# Side-chain requirements of a minibinder for a *Geomonas* protein

A protein surface that mixes nonpolar and polar groups poses a chemical problem: a binder must cover the nonpolar parts while replacing any hydrogen bonds to water that it disrupts. The site considered here was such a surface, with prolines, isoleucines and a tyrosine lying among small polar and charged residues on strands and loops. It belonged to a chitobiase/beta-hexosaminidase C-terminal domain-containing protein from *Geomonas*, and the sequence used may represent a single domain. All structures and binding effects described here were computational predictions, not measurements.

Target sequence: MRNLLTIAMVLITLSGCGGGGESTSYNEYWGPRTRAIPPGGTYTSPQNVTLEVYASGAGGPHPIYYTTDGSDPTTASTIFTQKIPITKDTTLKFFGTSIGPNDGIAKEKVNTEKYVILP

Starting minibinder, 70 residues: GLSLEELLKLAEDVQSGKKGYRKVFRELKEMGVSKEEIEEVGMKLWNEVKDKDPDLAHIVVMIMMYYKMQ

Predicted structure:
């Protein structure tokens, strides 16, 4: 019988596990980090917003899901494939996804950008 | 060519853990599936399942997009 120090040492060493993101794996978050261009803010004209991956620990495509009605996006939400026209005050929420090592899946914590479009 | 039922089975195998994504990509390549074909069938399947099983729908999107990137 292998004697593993499973209970006491594991519980003590996990005291620092208040980390960011969706912490669903043994390692740090390895999925995509996405942003909106232009970022949220106040504009005097309509904006055409691009969602992009600016960093990822995993290769390959990173599908990005989004909403424009302020609801939290899910994988049933709109997939970003083309610029998003923002013509009125809008709350844009989005997250990227990835396949990682051992065919694991990462979902980014939801990002929020608020746009105010002045008349 | 690739049928909706064939892609659905592959996605279900990923969801259940019977196959990893990399095995599915290899099988699609061996079947001679084109990038245009995987996109057409993949988007159709995604639209059919996204409201019923969002996790399966996500797997379909991952299969489609990774295969197109190869």
């Amino acid at each position: 019988m292998r004697n593993l120090l499973t209970i006491a040492m594991v519980l003590i060493t996990l005291s620092g596990c208040g980390g960011g993101g969706e912490s669903t794996s043994y390692n740090e978050y390895w999925g995509p980090r996405t942003r909106a261009i232009p970022p949220g803010g106040t504009y005097t004209s309509p904006q055409n917003v691009t969602l992009e991956v600016y960093a990822s620990g995993a290769g390959g495509p990173h599908p990005i899901y989004y909403t424009t009605d302020g609801s939290d996006p899910t994988t049933a939400s709109t997939i970003f494939t083309q610029k998003i026209p923002i013509t009125k005050d809008t709350t844009l929420k989005f997250f990227g996804t990835s396949i990682g090592p051992n065919d694991g899946i990462a979902k980014e914590k939801v990002n929020t950008e608020k746009y105010v479009i002045l008349p | 060519g690739l049928s909706l039922e064939e892609l659905l089975k592959l996605a279900e195998d990923v969801q259940s853990g019977k196959k990893g994504y990399r095995k599915v990509f290899r099988e699609l390549k061996e079947m001679g599936v084109s990038k245009e074909e995987i996109e057409e069938v993949g988007m159709k399947l995604w639209n059919e399942v996204k409201d019923k099983d969002p996790d399966l729908a996500h797997i379909v999107v991952m299969i489609m997009m990774y295969y197109k990137m190869q």

A script chose the changes. Each variant was built on, and compared with, the best design so far, called the template. The first template was the starting design, which could not be placed on the target with confidence.

## 1. Y66A

Y66A, in helix 4 of the binder, ranked worse than the template and was dropped. The change reduced a large aromatic side chain to a methyl group, removing both packing surface and a hydroxyl. Neither design had a reliable position on the target, so the decline could not be traced to a particular contact.

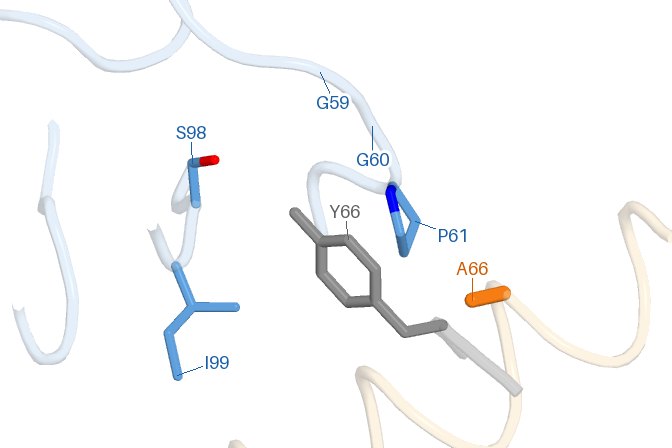
Y66A is shown with the old side chain in gray, the new one in orange, and target Gly59, Gly60, Pro61, Ser98 and Ile99 in blue. The close-ups each come from a single predicted structure, whose polar contacts are dashed; the discussion ignores those that don't recur across predictions.

## 2. E6Q

The helix 1 change E6Q left the ranking about the same. Glutamine preserved the size of glutamate while removing its negative charge, and it formed no consistent contact with the target. The starting design remained the template.

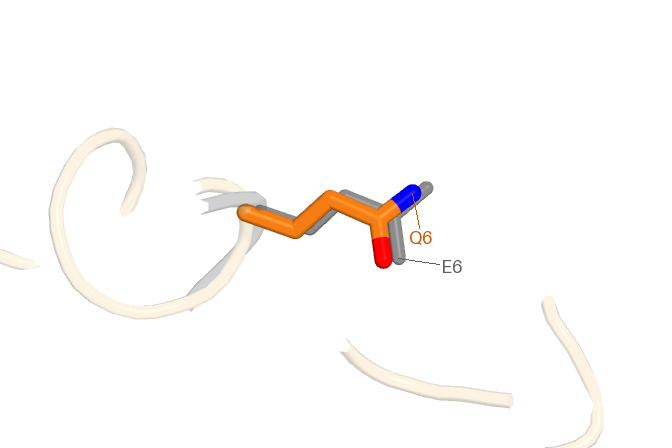
E6Q is shown with no target residue close enough to be drawn.

## 3. K50M

K50M, in helix 3, was predicted to diminish binding and was not kept. Methionine is long and flexible like lysine but lacks its charged tip. The binder's placement was uncertain both before and after the change, leaving the result without a structural explanation.

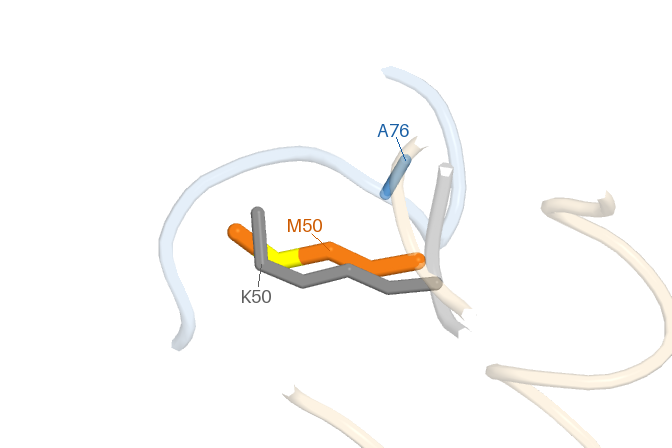
K50M is shown beside target Ala76.

## 4. R22H

With R22H in helix 2, the design ranked worse. A long, positively charged side chain gave way to a shorter, mostly neutral ring, but there was again no dependable model of the complex to show which property mattered. The template kept Arg22.

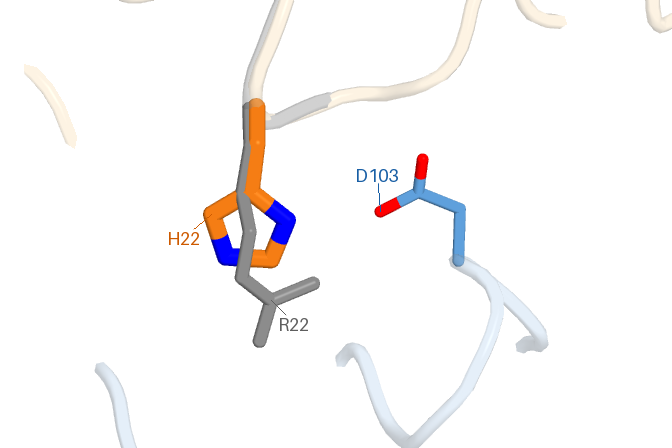
R22H is shown near target Asp103, with the old binder laid onto the new pose.

## 5. W46R/M62L

The double variant W46R/M62L was predicted to bind far more tightly, and it became the template. Unlike the starting design, it adopted a well-defined position. Binder Arg46, in helix 3, hydrogen-bonded to the backbone of target Thr75 and Ser77 and lay against target Ile79. Binder Leu62, in helix 4, nestled among target Pro63, Ile99 and Ile105.

Both residues suited their surroundings. Arginine can donate hydrogen bonds to the exposed carbonyls of a loop while its aliphatic stem covers a nonpolar neighbour, and leucine fills a hydrophobic patch with less flexibility to lose than methionine. Because the changes came together, neither could be given the credit alone.

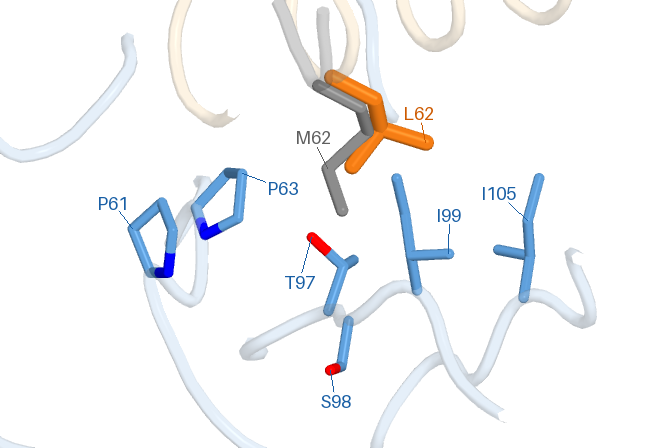
M62L is shown among target Pro61, Pro63, Thr97, Ser98, Ile99 and Ile105.

## 6. V49I

V49I, in helix 3, ranked far better and was carried forward. Neither valine nor isoleucine at this position made a persistent contact with the target, so the contacts did not explain the gain. One possibility is that the extra methylene group improved packing within the binder and steadied the helix bearing Arg46, about one turn away.

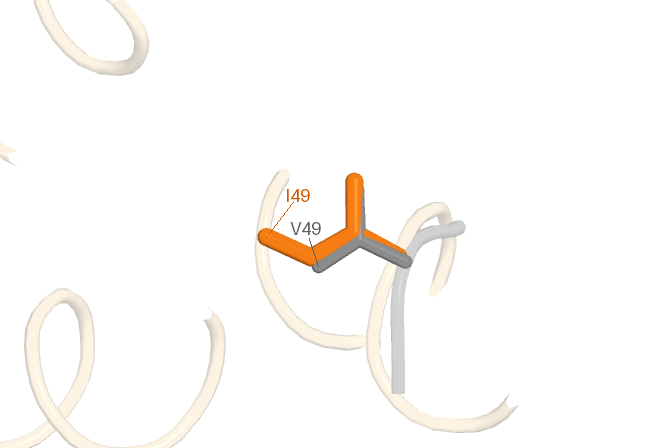
V49I is shown without target residues, none being near enough to draw.

## 7. R46M/L62I

Combining R46M in helix 3 with L62I in helix 4 was predicted to diminish binding greatly. In the template, binder Arg46 held the target's loop backbone and binder Leu62 covered the hydrophobic patch; the variant could no longer be positioned reliably. Methionine cannot reproduce arginine's hydrogen bonds, and isoleucine branches closer to the backbone than leucine. This variant could not separate the two effects, and both changes were discarded.

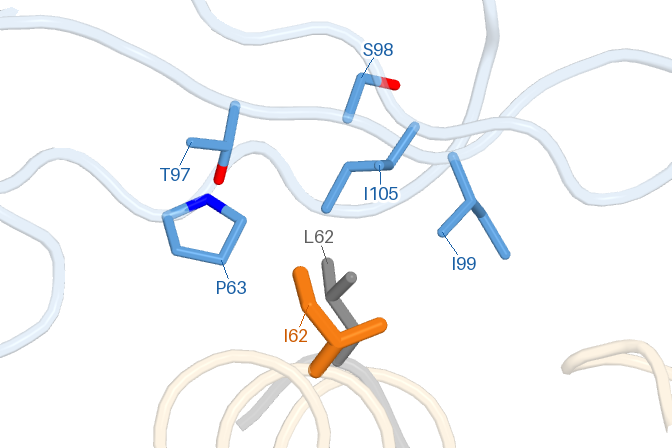
L62I is shown with target Pro63, Thr97, Ser98, Ile99 and Ile105.

## 8. R46E

The single change R46E ranked far worse. Binder Arg46 had engaged target Thr75, Ser77 and Ile79, whereas with glutamate no convincing complex emerged. A carboxylate cannot donate hydrogen bonds and would be a poor partner for backbone carbonyl oxygens, which probably accounted for the loss. This variant isolated the importance of position 46, where the template retained arginine.

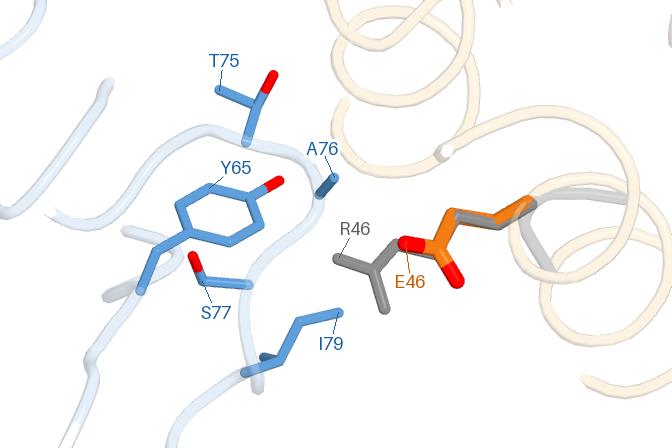
R46E is shown with target Tyr65, Thr75, Ala76, Ser77 and Ile79, the variant having been laid onto the earlier design's pose.

## 9. L2I

Predicted binding was essentially unchanged by L2I, in the loop at the binder's N-terminus. Neither isomer engaged the target consistently, so moving the side-chain branch presumably had little bearing on the interface. The change was not adopted.

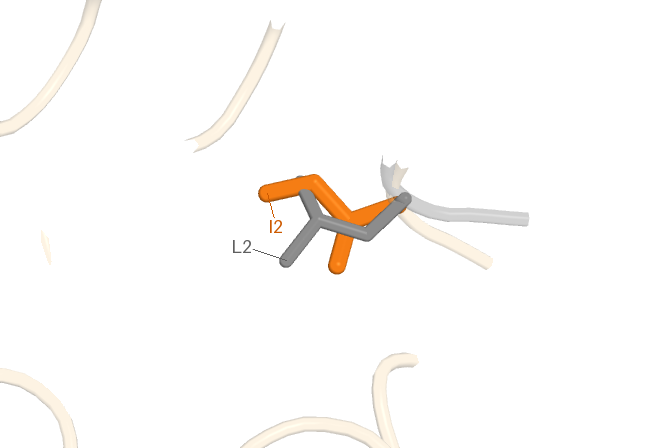
L2I is shown with no target residue within drawing distance.

## 10. V61I

The V61I variant, altered in helix 4, was predicted to bind more weakly. Binder Val61 rested against target Pro63 and Ile79, and isoleucine reached the same partners without adding any. The list of contacts therefore did not explain the decline, although valine may already have filled the available space, making a larger side chain awkward to accommodate. Val61 stayed in the template.

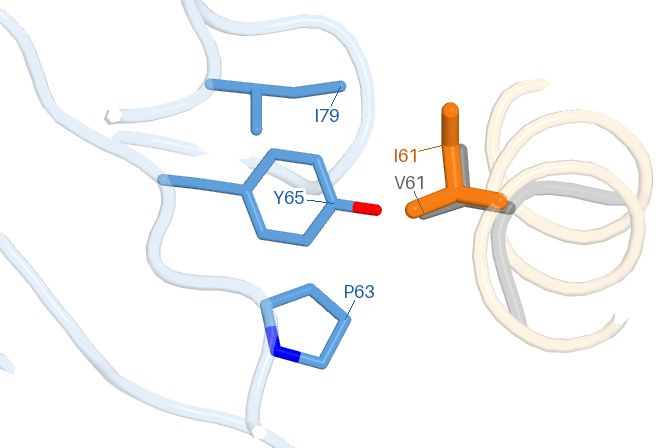
V61I is shown beside target Pro63, Tyr65 and Ile79.

## 11. L62N

L62N ranked worse and was set aside. Binder Leu62 had reached from helix 4 to target Pro63, Ile99 and Ile105, but asparagine retained only the contact with Ile99. A hydrogen bond from binder Tyr66 to target Ser98 also disappeared. The likeliest cause was the mismatch at position 62 itself, since a polar amide covers a hydrophobic patch poorly and is costly to remove from water.

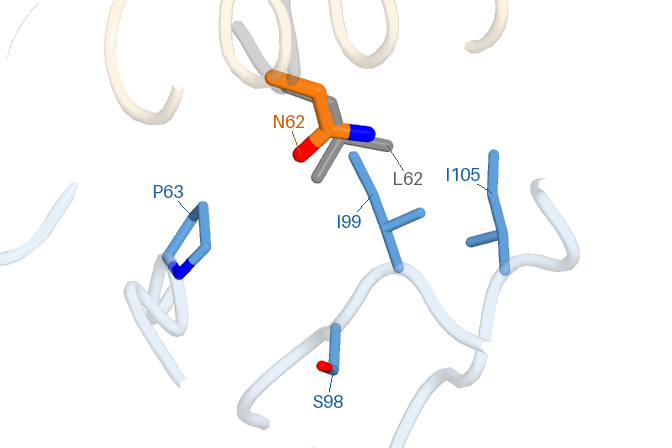
L62N is shown with target Pro63, Ser98, Ile99 and Ile105.

## 12. F25Y

F25Y, which added a hydroxyl to an aromatic ring in helix 2, was predicted to boost binding and entered the template. Binder Phe25 had only grazed target Ile99, and Tyr25 had no lasting target contact. Hydrogen bonds were also lost elsewhere: between the backbone of binder Tyr21 and target Asp103, and from binder Tyr66 to target Ser98 and the backbone of target Pro61.

These contacts did not account for the improvement. Tyrosine may have suited a partly exposed position better than phenylalanine, and the lost hydrogen bonds were apparently dispensable.

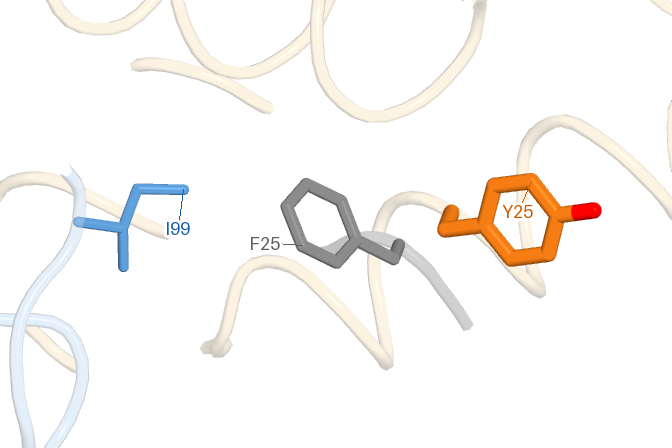
F25Y is shown near target Ile99.

## 13. L62I

Made on its own, L62I ranked about level with the template, which kept leucine. Isoleucine preserved the contacts with target Pro63 and Ile99 and exchanged target Ile105 for Pro61, while the backbone of binder Tyr21 regained its hydrogen bond to target Asp103. The patch thus seemed to accept either branched hydrophobic residue. This pointed to R46M as the main liability in variant 7, although the template had since acquired Tyr25.

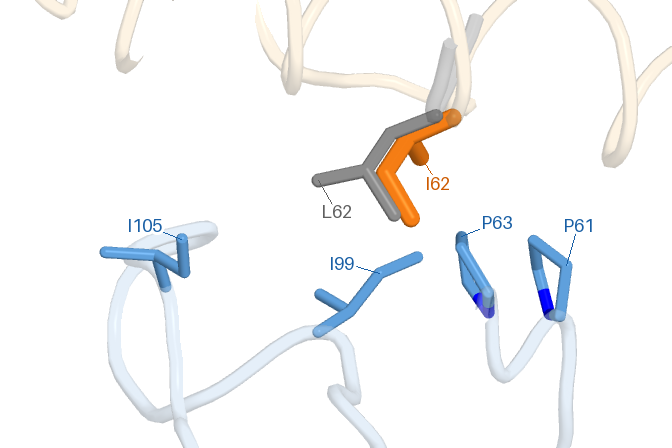
L62I is shown among target Pro61, Pro63, Ile99 and Ile105.

## 14. G20A

G20A, in the loop preceding helix 2, had no appreciable effect on predicted binding. Glycine and alanine each made only glancing contact with target Asp103. The backbone hydrogen bond between binder Tyr21 and that aspartate reappeared, once more without benefit, which suggested that it contributed little. The template was unchanged.

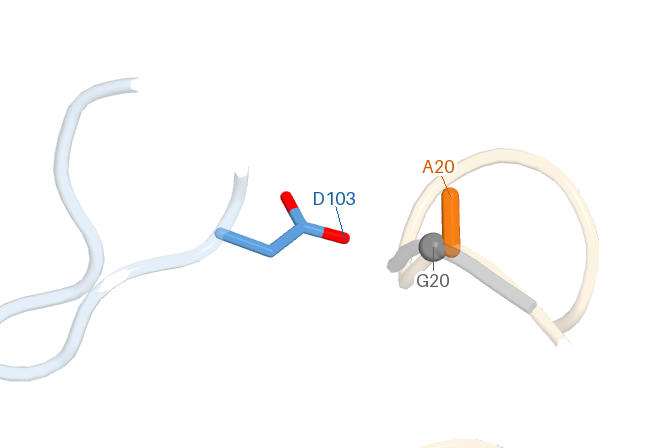
G20A is shown next to target Asp103.

## 15. D55R

Reversing a charge in helix 4 with D55R gave a variant predicted to bind more weakly. Binder Asp55 had formed a salt bridge with target Lys107. Arginine gave up that pairing and leaned on target Ile105, which in turn lost its contact with binder Leu62. The penalty plausibly came from placing like charges near each other and disturbing the neighbouring hydrophobic packing. Asp55 was retained.

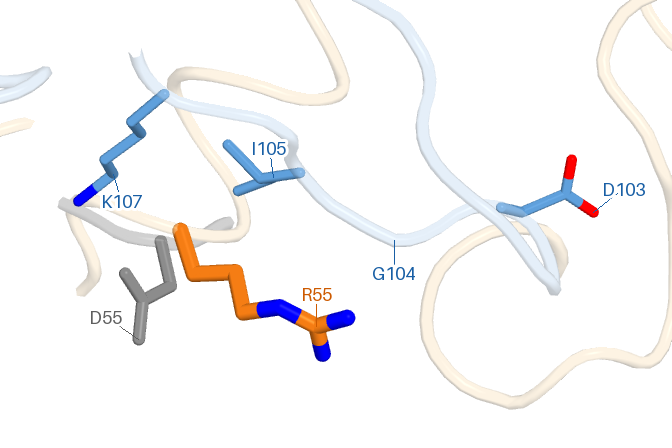
D55R is shown with target Asp103, Gly104, Ile105 and Lys107.

## 16. R46L/V61I

R46L/V61I, spanning helices 3 and 4, ranked far worse and was not carried forward. In the template, binder Arg46 bonded to the target's loop backbone and binder Val61 met target Pro63 and Ile79; the variant had no trustworthy placement. Leucine offers nonpolar surface but no side-chain hydrogen-bond donor. V61I alone had caused a smaller decline on an earlier template and preserved the pose, so losing arginine was probably the larger factor, though both changes may have contributed.

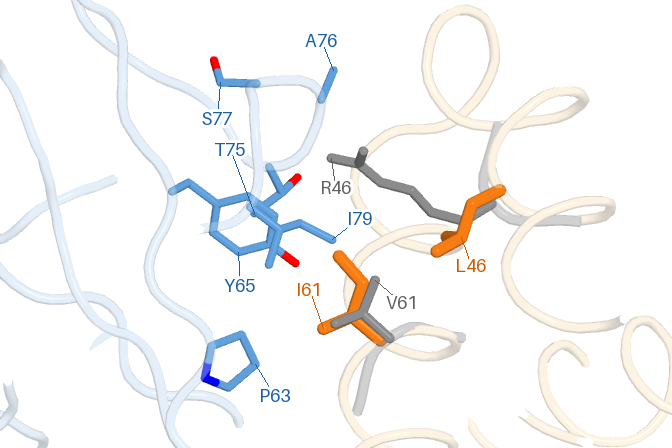
R46L/V61I is shown with target Pro63, Tyr65, Thr75, Ala76, Ser77 and Ile79, the variant having been laid onto the earlier design's pose.

## The final design and the preferences of the site

The best design overall was variant 12, which carried F25Y/W46R/V49I/M62L. It ranked far better than the starting design, and its interface was predicted with confidence.

Final sequence: GLSLEELLKLAEDVQSGKKGYRKVYRELKEMGVSKEEIEEVGMKLRNEIKDKDPDLAHIVVLIMMYYKMQ

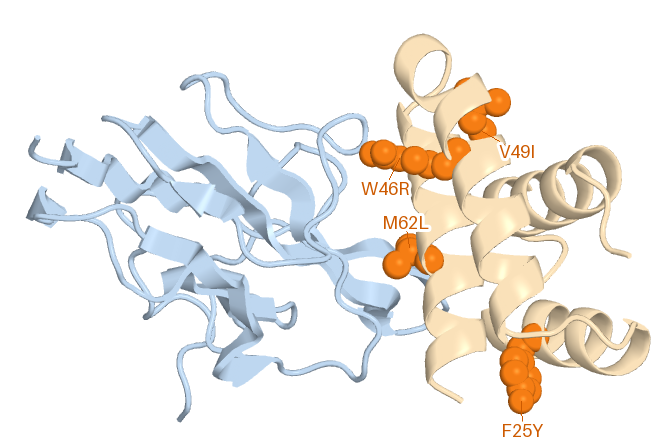
The final complex is shown with the target in pale blue, the binder in pale orange, and the side chains that differ from the start as orange spheres.

Helix 4 supplied most of the modelled interface. Binder His58 hydrogen-bonded to target Tyr65 and sat against that ring and target Thr75, Thr97 and Ile105. Binder Val61 and Leu62 covered target Pro63 and the nearby isoleucines, while binder Met65, Tyr66 and Met69 gathered around target Pro61. Along the target loop running from Thr75 to Ile79, binder Arg46 was joined by Met43, Lys50 and the backbone of Pro54. From helix 2, binder Tyr21 lay against target Ile99 and Asp103. Several of these binder residues, including His58, were never varied, so their roles rested on the model alone.

The predictions favored arginine at binder position 46 to donate hydrogen bonds to the target's loop backbone, a branched hydrophobic residue such as leucine or isoleucine at 62, the compact valine at 61, and an acidic residue at 55 opposite target Lys107. They also favored binder Ile49 and Tyr25, neither of which held a consistent target contact, and gave more tentative support to keeping Arg22, Lys50 and Tyr66. They disfavored an acidic residue at 46, and probably a purely nonpolar one, along with a polar amide at 62, extra bulk at 61 and a positive charge at 55.